Biochemist: A helix-borne tryptophan stands out at this site on a Bacillaceae nucleotidyltransferase.

The target: MIIPKNVNDQIVEISQKSPCIKKVVLFGSRAYGDNKERSDIDLAVFAPEISQREWAKFIELIDESLETLLKIDLVLWETAPEKLKEEIKKCHYVLYEK

The starting nanobody: QVQLVESGGGSVQAGGSLRLSCAASGNTSSLSNMGWFRQGPGKEREGVASILIFVSPAYYTDSVKGRFTISQDNAKNTIYLQMNSLKPEDTAMYFCAGTDALFYSVDKPEYYSYWGRGTQVTVSS

This is the structural model for those sequences.
Amino acid sequence: MIIPKNVNDQIVEISQKSPCIKKVVLFGSRAYGDNKERSDIDLAVFAPEISQREWAKFIELIDESLETLLKIDLVLWETAPEKLKEEIKKCHYVLYEK
Amino acid sequence: QVQLVESGGGSVQAGGSLRLSCAASGNTSSLSNMGWFRQGPGKEREGVASILIFVSPAYYTDSVKGRFTISQDNAKNTIYLQMNSLKPEDTAMYFCAGTDALFYSVDKPEYYSYWGRGTQVTVSS
């Protein structure tokens, strides 16, 4: 598994309970498969109608709920820089899609 | 276009405090995240603190938690970094950064589009 199974399951559960979230993808070193044990988990979140306040609540749920010592980095797809979007399009793994 | 200008750097003895400021100008209504990075001599740039503009959750790298506080004054389009209990290892050029991206991270410089020139902080033993 590219990320720990319990973490994957927790991301899916939180996303299912968050109506604004349409898709979550893994990118970065873990998607390439050249990650180290302690590499960050880099996630892009697709949520075209999410407000800044709803985004902050989603972050809070992730921070409170995930049972891991690994750092979780999140970016909202719709606001990501174009160069980052191109990187993500080239290599990603879909964890959740509504 | 957004311009970022840092101020408040200087020299201080270990245990001392400094307050950095970063004023944003230009099209600042698009900014969603701002933060502070630092780069010591011969080292890579590292994240220090990040804040979501207007909603104010703040994030810190572990080495500064409990000592540094990021805050914002949205009326002045300015963020601050209050640095207490300074240590020699905090010596670095400190950079303000900003972006219109929404994210949760403190240490991803590639997510930021706008950067200040930096302000030097030197902490002596």
């Amino acid at each position: 598994m590219i990320i720990p199974k319990n973490v994957n399951d927790q991301i899916v559960e939180i996303s299912q309970k968050s109506p604004c979230i349409k898709k979550v993808v893994l990118f970065g070193s873990r998607a390439y498969g050249d990650n180290k044990e302690r590499s960050d988990i880099d996630l892009a979140v697709f949520a075209p109608e999410i407000s800044q306040r709803e985004w902050a609540k989603f972050i809070e749920l992730i921070d409170e709920s995930l049972e891991t010592l690994l750092k979780i980095d999140l970016v909202l797809w719709e606001t990501a820089p174009e160069k980052l979007k191109e990187e993500i399009k080239k290599c990603h793994y879909v964890l959740y899609e509504k | 276009q957004v311009q970022l200008v840092e101020s408040g750097g200087g020299s201080v003895q270990a245990g001392g405090s400094l307050r950095l400021s970063c004023a944003a100008s230009g099209n600042t209504s698009s900014l969603s995240n701002m933060g502070w990075f630092r780069q010591g001599p011969g080292k890579e740039r590292e994240g220090v603190a990040s804040i979501l503009i207007f909603v104010s959750p703040a994030y810190y790298t572990d080495s500064v938690k409990g000592r540094f506080t990021i805050s914002q004054d949205n009326a002045k389009n300015t963020i601050y970094l209050q640095m207490n209990s300074l240590k020699p290892e905090d010596t670095a050029m400190y950079f303000c950064a900003g972006t219109d991206a929404l994210f949760y991270s403190v240490d991803k410089p590639e997510y930021y589009s706008y950067w200040g020139r930096g302000t030097q902080v030197t902490v002596s033993s």

How does it sit?

Structural biologist: Its CDR2 meets that helix, while CDR3 follows a neighboring strand. The structures, like every effect on binding, come from computation rather than experiment. Numbering is sequential along each chain; swapped residues are the binder's, and their partners the target's.

Biochemist: In CDR3, Phe103 touches Val75, while Tyr104 touches Ile59 and hydrogen-bonds to Asp63 and Leu74's backbone. Would you expect Phe103 to Asn with Tyr104 to Leu to help engagement?

Structural biologist: No, it should hinder it greatly. No reliable pose emerges, perhaps because the smaller side chains cover this greasy patch poorly.

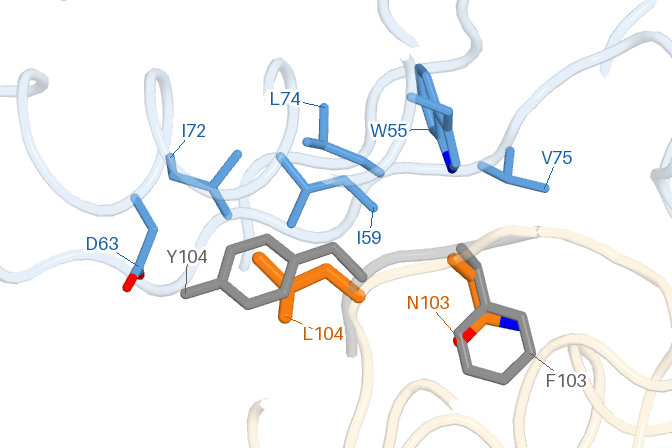
Phe103 to Asn and Tyr104 to Leu near Val75 and Ile59, with old side chains gray, new ones orange and target residues blue. Only one of the repeated predictions is pictured each time, with dashes for its possible hydrogen bonds; the text goes by what most predictions agree on, which may be fewer bonds.

Biochemist: Phe54 grazes Gln52, and Asp100 grazes Thr79. True or false: Phe54 to Glu with Asp100 to Ser weakens binding.

Structural biologist: False, predicted binding strengthens, making this the running best. Both contacts stay marginal and don't explain the gain.

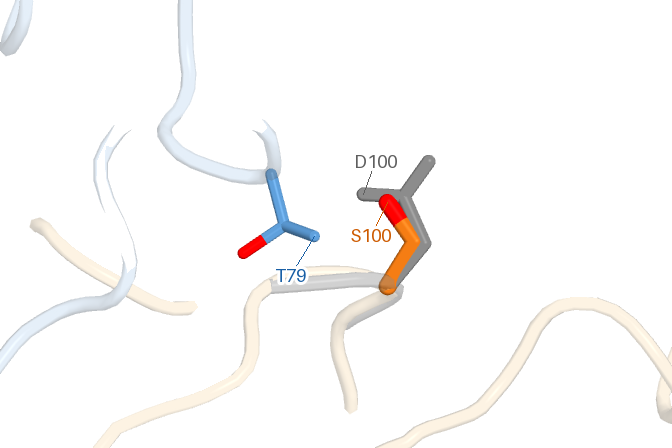
Asp100 to Ser beside Thr79.

Biochemist: Val55 meets the helix, Leu102 lies against Trp55 and Leu76, Lys108 salt-bridges Asp40, Asp42 and Asp73, and Tyr111 touches Leu84. Do Val55 to Phe, Leu102 to Met, Lys108 to Leu and Tyr111 to His improve on the running best?

Structural biologist: No, predicted binding declines sharply, with no dependable placement. With so much altered, no single swap can be blamed.

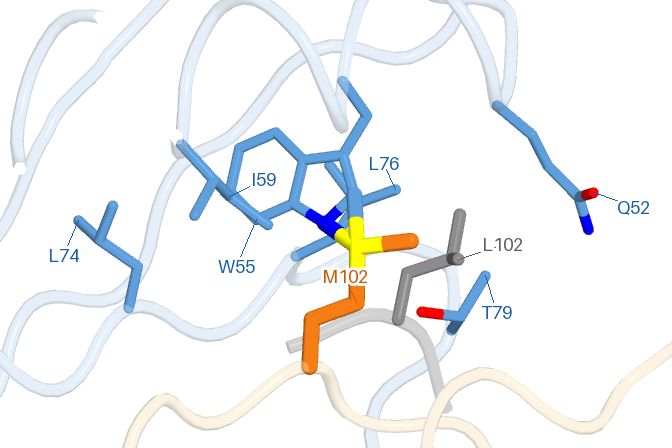
Leu102 to Met near Trp55 and Leu76.

Biochemist: Ala101 skims Thr79 and Pro81; Ser105 hydrogen-bonds to Asp73. Does Ala101 to Asp with Ser105 to Tyr strengthen or weaken the complex?

Structural biologist: It weakens the modelled complex greatly, leaving the pose uncertain. Charge may suit that largely nonpolar loop badly, or tyrosine may crowd Asp73.

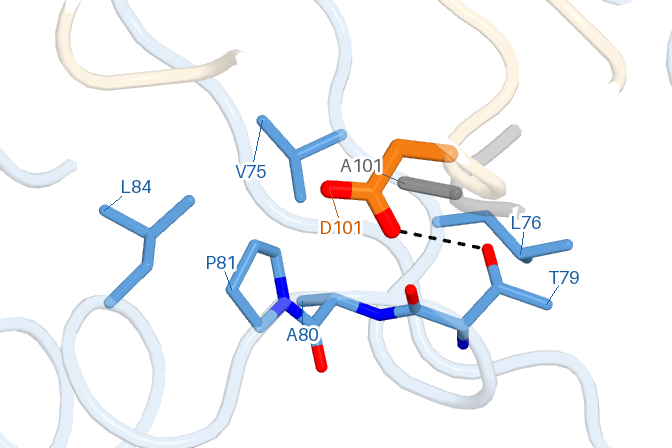
Ala101 to Asp near Thr79 and Pro81.

Biochemist: Tyr59, in CDR2, rests against the target's Ile59. Should I expect Tyr59 to Phe with Ala101 to Lys to leave binding intact?

Structural biologist: Expect a large change for the worse, with no convincing pose. Charge at 101 is again a suspect, though the lost hydroxyl could matter.

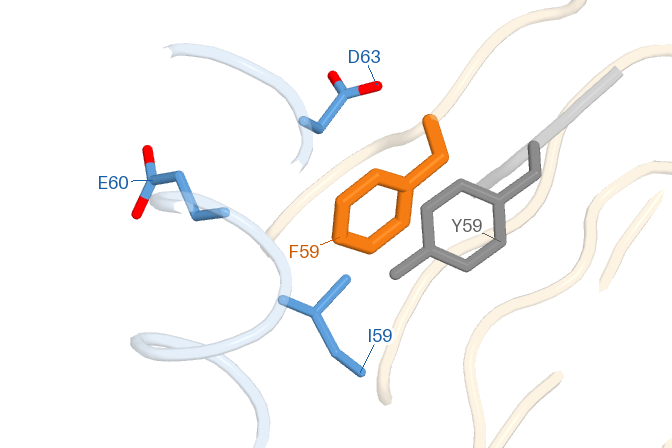
Tyr59 to Phe near the target's Ile59, Glu60 and Asp63.

Biochemist: Would you expect Lys108 to Asn and Tyr111 to Leu to help, given their respective contacts with the aspartates and Leu84?

Structural biologist: No, predicted engagement seems unaffected. The salt bridges vanish, but Leu111 finds Pro81, and the binder's Pro57 and Leu102 add packing, which may compensate. The running best stands.

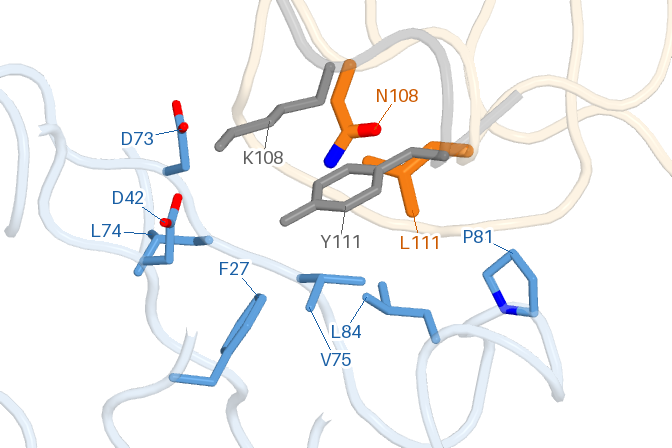
Lys108 to Asn and Tyr111 to Leu near Asp42, Asp73, Pro81 and Leu84.

Biochemist: Phe103 touches Val75; Asp107 has no lasting partner. True or false: Phe103 to Ala with Asp107 to Ser weakens binding.

Structural biologist: True, it is predicted to weaken. Ala103 still reaches Val75 and Ser107 hydrogen-bonds to Asp40, but CDR2 loses contact with Trp55 and Ile59. Alanine may be too small to brace the interface.

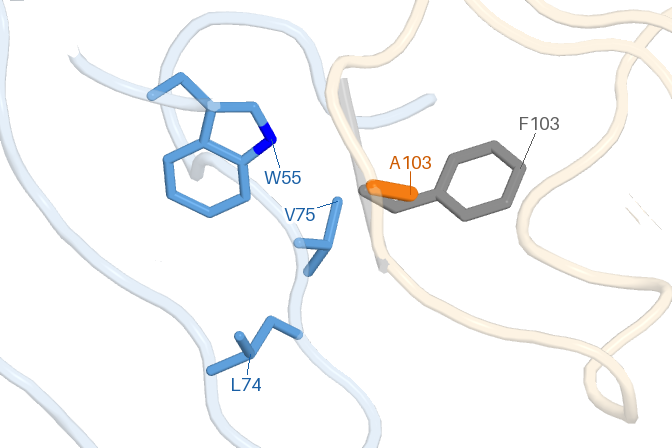
Phe103 to Ala near Trp55 and Val75.

Biochemist: Leu52, in CDR2, touches Trp55 and Ala56. Does Leu52 to Met, with Phe103 to Ile beside Val75, improve on the running best?

Structural biologist: Yes, predicted binding improves greatly, and both swaps carry forward. Met52 lies against Gln52 and Trp55; Ile103 keeps Val75 and adds a backbone hydrogen bond to Trp55. Flexible methionine and strand-favoring isoleucine may fit more snugly, although Lys108 loses its Asp73 salt bridge.

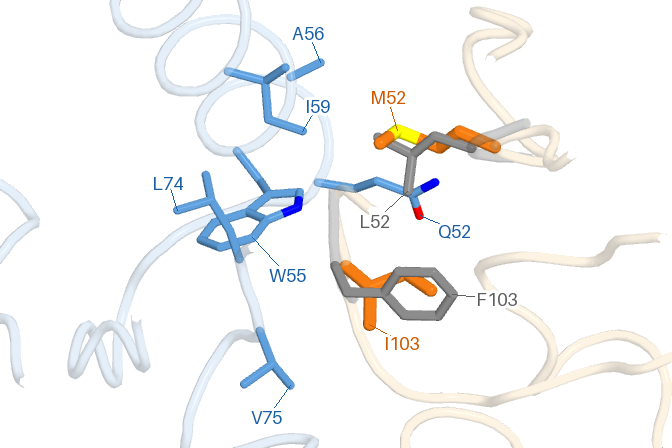
Leu52 to Met and Phe103 to Ile near Gln52, Trp55 and Val75.

Biochemist: Tyr59 now only brushes Ile59, while Ile103, Tyr104 and Ser105 hydrogen-bond to Trp55, Asp63 and Asp73, respectively. Do Tyr59 to Val, Ile103 to Met, Tyr104 to Phe and Ser105 to Tyr strengthen or weaken the complex?

Structural biologist: They weaken it severely in the prediction. Those hydrogen bonds disappear, as does Lys108's salt bridge to Asp40. Tyr105 still touches Asp73, but seems a poor substitute for serine.

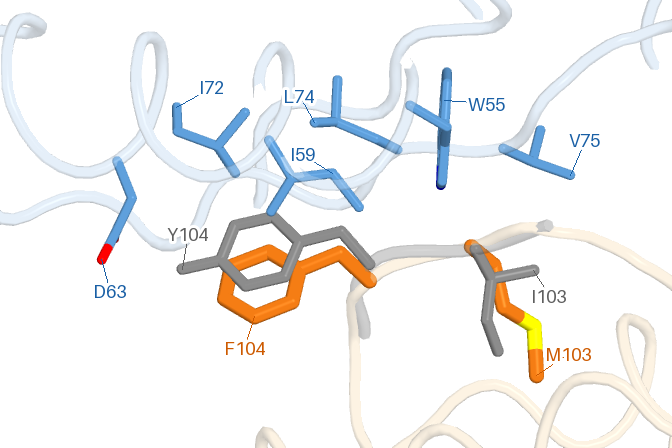
Ile103 to Met and Tyr104 to Phe near Trp55, Asp63 and Val75.

Biochemist: Thr28, in CDR1, has no regular partner. Should Thr28 to Val with Tyr104 to Phe, beside Asp63, leave binding intact?

Structural biologist: It should stay intact, with no predicted gain. Val28 remains unengaged. Phe104 loses the Asp63 hydrogen bond but keeps its packing and backbone bond to Leu74, so the hydroxyl appears dispensable.

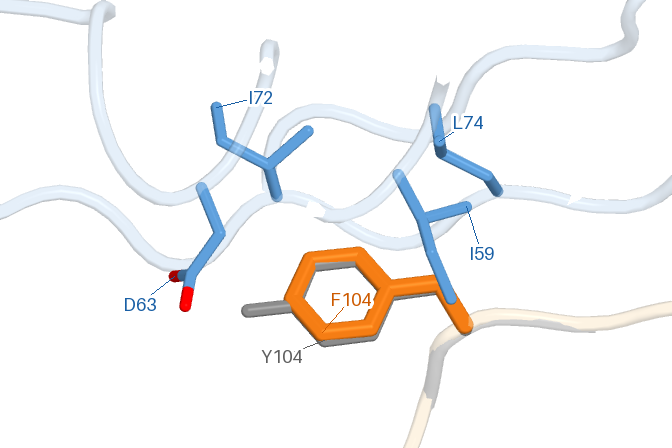
Tyr104 to Phe near Ile59, Asp63 and Leu74.

Biochemist: Pro57 also lacks a consistent partner. Would you expect Pro57 to Leu with Tyr104 to Phe to help?

Structural biologist: No, modelled engagement hardly moves. Leu57 reaches Glu60 on the helix, apparently adding little, and Phe104 sits as before. Neither swap is kept here.

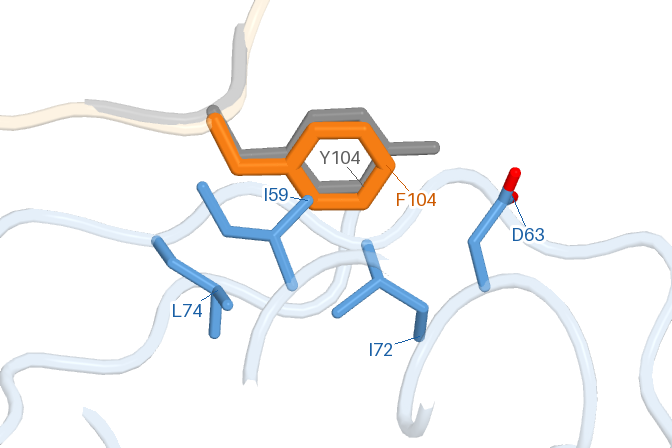
Tyr104 to Phe beside Ile59 and Leu74.

Biochemist: Glu54 skims Gln52, while Tyr111 now spans Phe27, Asp73, Val75 and Leu84. True or false: Glu54 to Asp with Tyr111 to Asn weakens binding.

Structural biologist: True, it is predicted to be far weaker. Asp54 loses touch, and Asn111 merely grazes Val75, Pro81 and Leu84. I suspect the lost hydrophobic cover, which leucine could still partly supply.

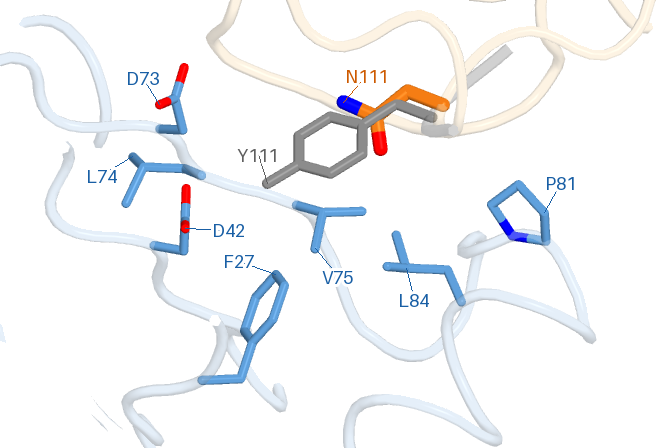
Tyr111 to Asn near Phe27, Val75 and Leu84.

Biochemist: Ser100 and Ser113 lightly touch Thr79 and Pro81, respectively. Does Ser100 to Gly with Ser113 to Asn beat the running best?

Structural biologist: No, predicted binding is on a par. Both contacts stay faint, suggesting tolerant rim positions.

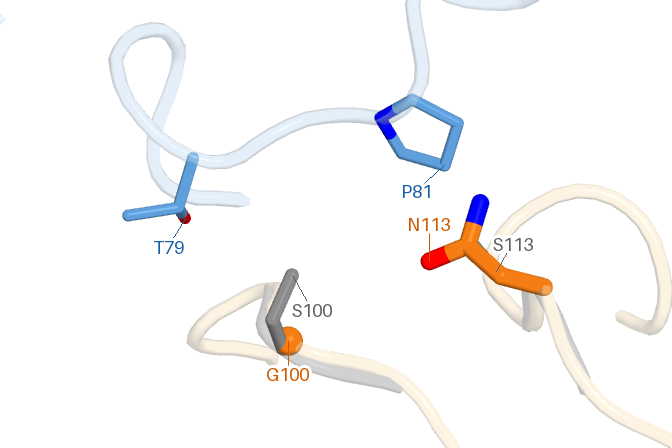
Ser100 to Gly and Ser113 to Asn near Thr79 and Pro81.

Biochemist: Tyr104 and Ser105 hold Leu74 and Asp73 on the strand. Does Tyr104 to His with Ser105 to Pro strengthen or weaken the complex?

Structural biologist: It weakens the computed complex greatly. His104 keeps tyrosine's contacts, but Pro105 loses Asp73, and the binder's Asp107 approaches that like charge. Proline seems the likelier cause, even though Lys108 regains its salt bridge there.

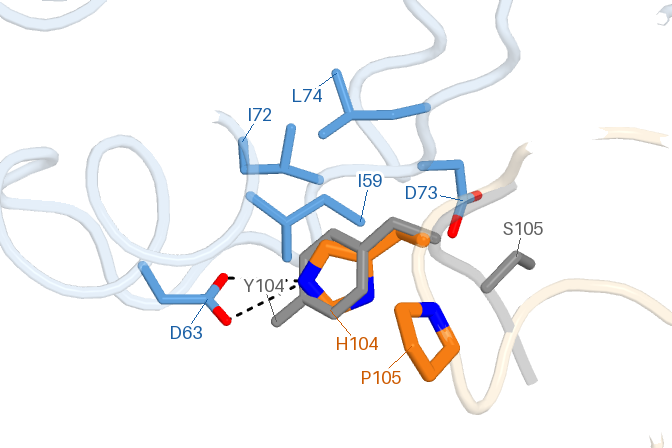
Tyr104 to His and Ser105 to Pro near Asp63, Asp73 and Leu74.

Biochemist: Glu54 borders Gln52, Leu102 touches Trp55 and Leu76, and Ile103 and Tyr111 flank Val75. Should Glu54 to Gly, Leu102 to Glu, Ile103 to Thr and Tyr111 to Asp leave binding intact?

Structural biologist: Expect it to become much worse, with no trustworthy pose. Burying carboxylates against nonpolar surfaces is probably costly.

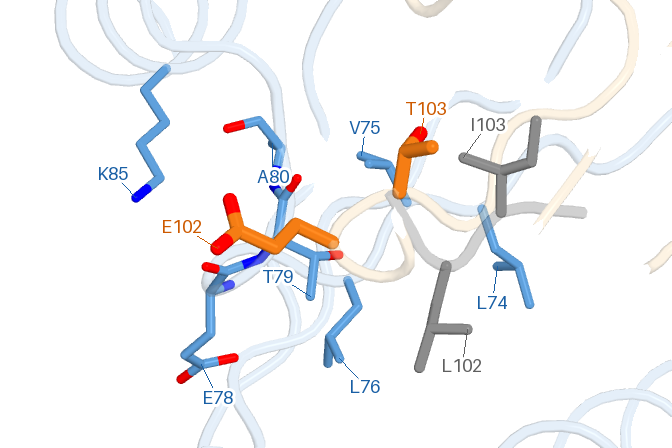
Leu102 to Glu and Ile103 to Thr near Val75 and Leu76, with the variant overlaid on the earlier pose.

Biochemist: Lys108 pairs with Asp40 and Asp42; Tyr111 covers Phe27 and Leu84. Would you expect Lys108 to Ile with Tyr111 to Glu to help?

Structural biologist: No, it should hinder engagement badly, and the placement becomes doubtful. Since an earlier design tolerates losing the lysine, I suspect glutamate, between hydrophobic residues and Asp73.

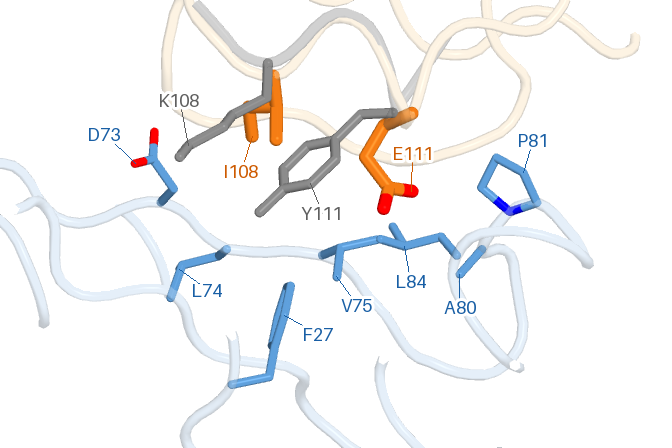
Lys108 to Ile and Tyr111 to Glu near Phe27, Asp73 and Leu84, overlaid on the earlier pose.

Biochemist: Ser32 brushes Gln52, Pro57 is unengaged, Ala101 touches Thr79, and Tyr104 hydrogen-bonds to Asp63. True or false: Ser32 to Asn, Pro57 to Leu, Ala101 to Met and Tyr104 to Phe together weaken binding.

Structural biologist: False, predicted binding strengthens, and all are kept. Asn32 hydrogen-bonds to Gln52, Leu57 meets Ala56 and Glu60, and Met101 spreads over Val75, Ala80 and Pro81, though Ile103's bond to Trp55 goes. Leu57 with Phe104 is neutral by itself, so Asn32, Met101 or both probably drive the gain.

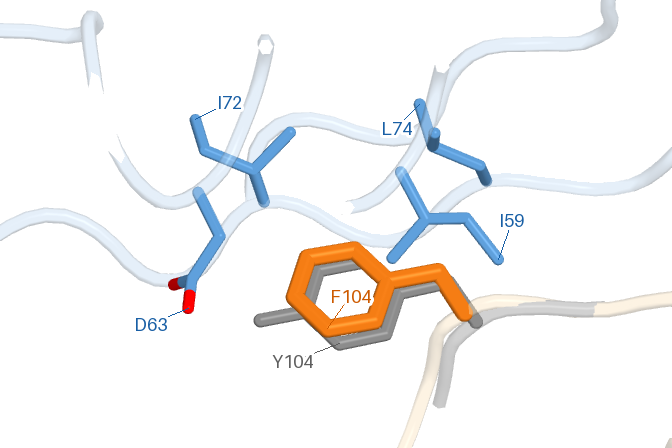
Tyr104 to Phe near Ile59, Asp63, Ile72 and Leu74.

Biochemist: Which design is best overall?

Structural biologist: That last one, with a confidently modelled interface and predicted binding far better than the start's.

Its sequence: QVQLVESGGGSVQAGGSLRLSCAASGNTSSLNNMGWFRQGPGKEREGVASIMIEVSLAYYTDSVKGRFTISQDNAKNTIYLQMNSLKPEDTAMYFCAGTSMLIFSVDKPEYYSYWGRGTQVTVSS

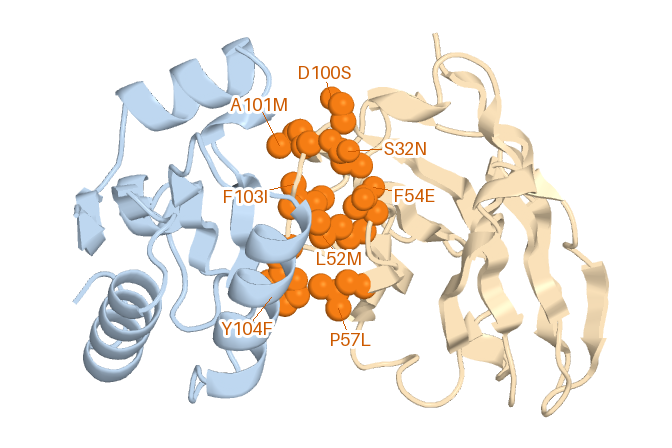
The final complex, with the target pale blue, the binder pale orange and side chains differing from the start as orange spheres.

Biochemist: What does this target want from a binder?

Structural biologist: The predictions favor a hydrophobic CDR3 whose backbone pairs with the target's Leu74 and Leu76: Met101 by Pro81, Leu102 against Trp55, Ile103 on Val75, and an aromatic ring at 104 against Ile59. They also favor small, hydrogen-bonding Ser105 at Asp73 and a sizeable hydrophobic group at 111 over Leu84. Met52 and Asn32 suit the helix, while Lys108 complements the aspartates but seems replaceable.

Avoid charge at binder positions 101, 102 and 111, small or polar residues at 103 and 111, and tyrosine or proline at 105. Every design changes several residues at once, so these individual preferences remain inferences.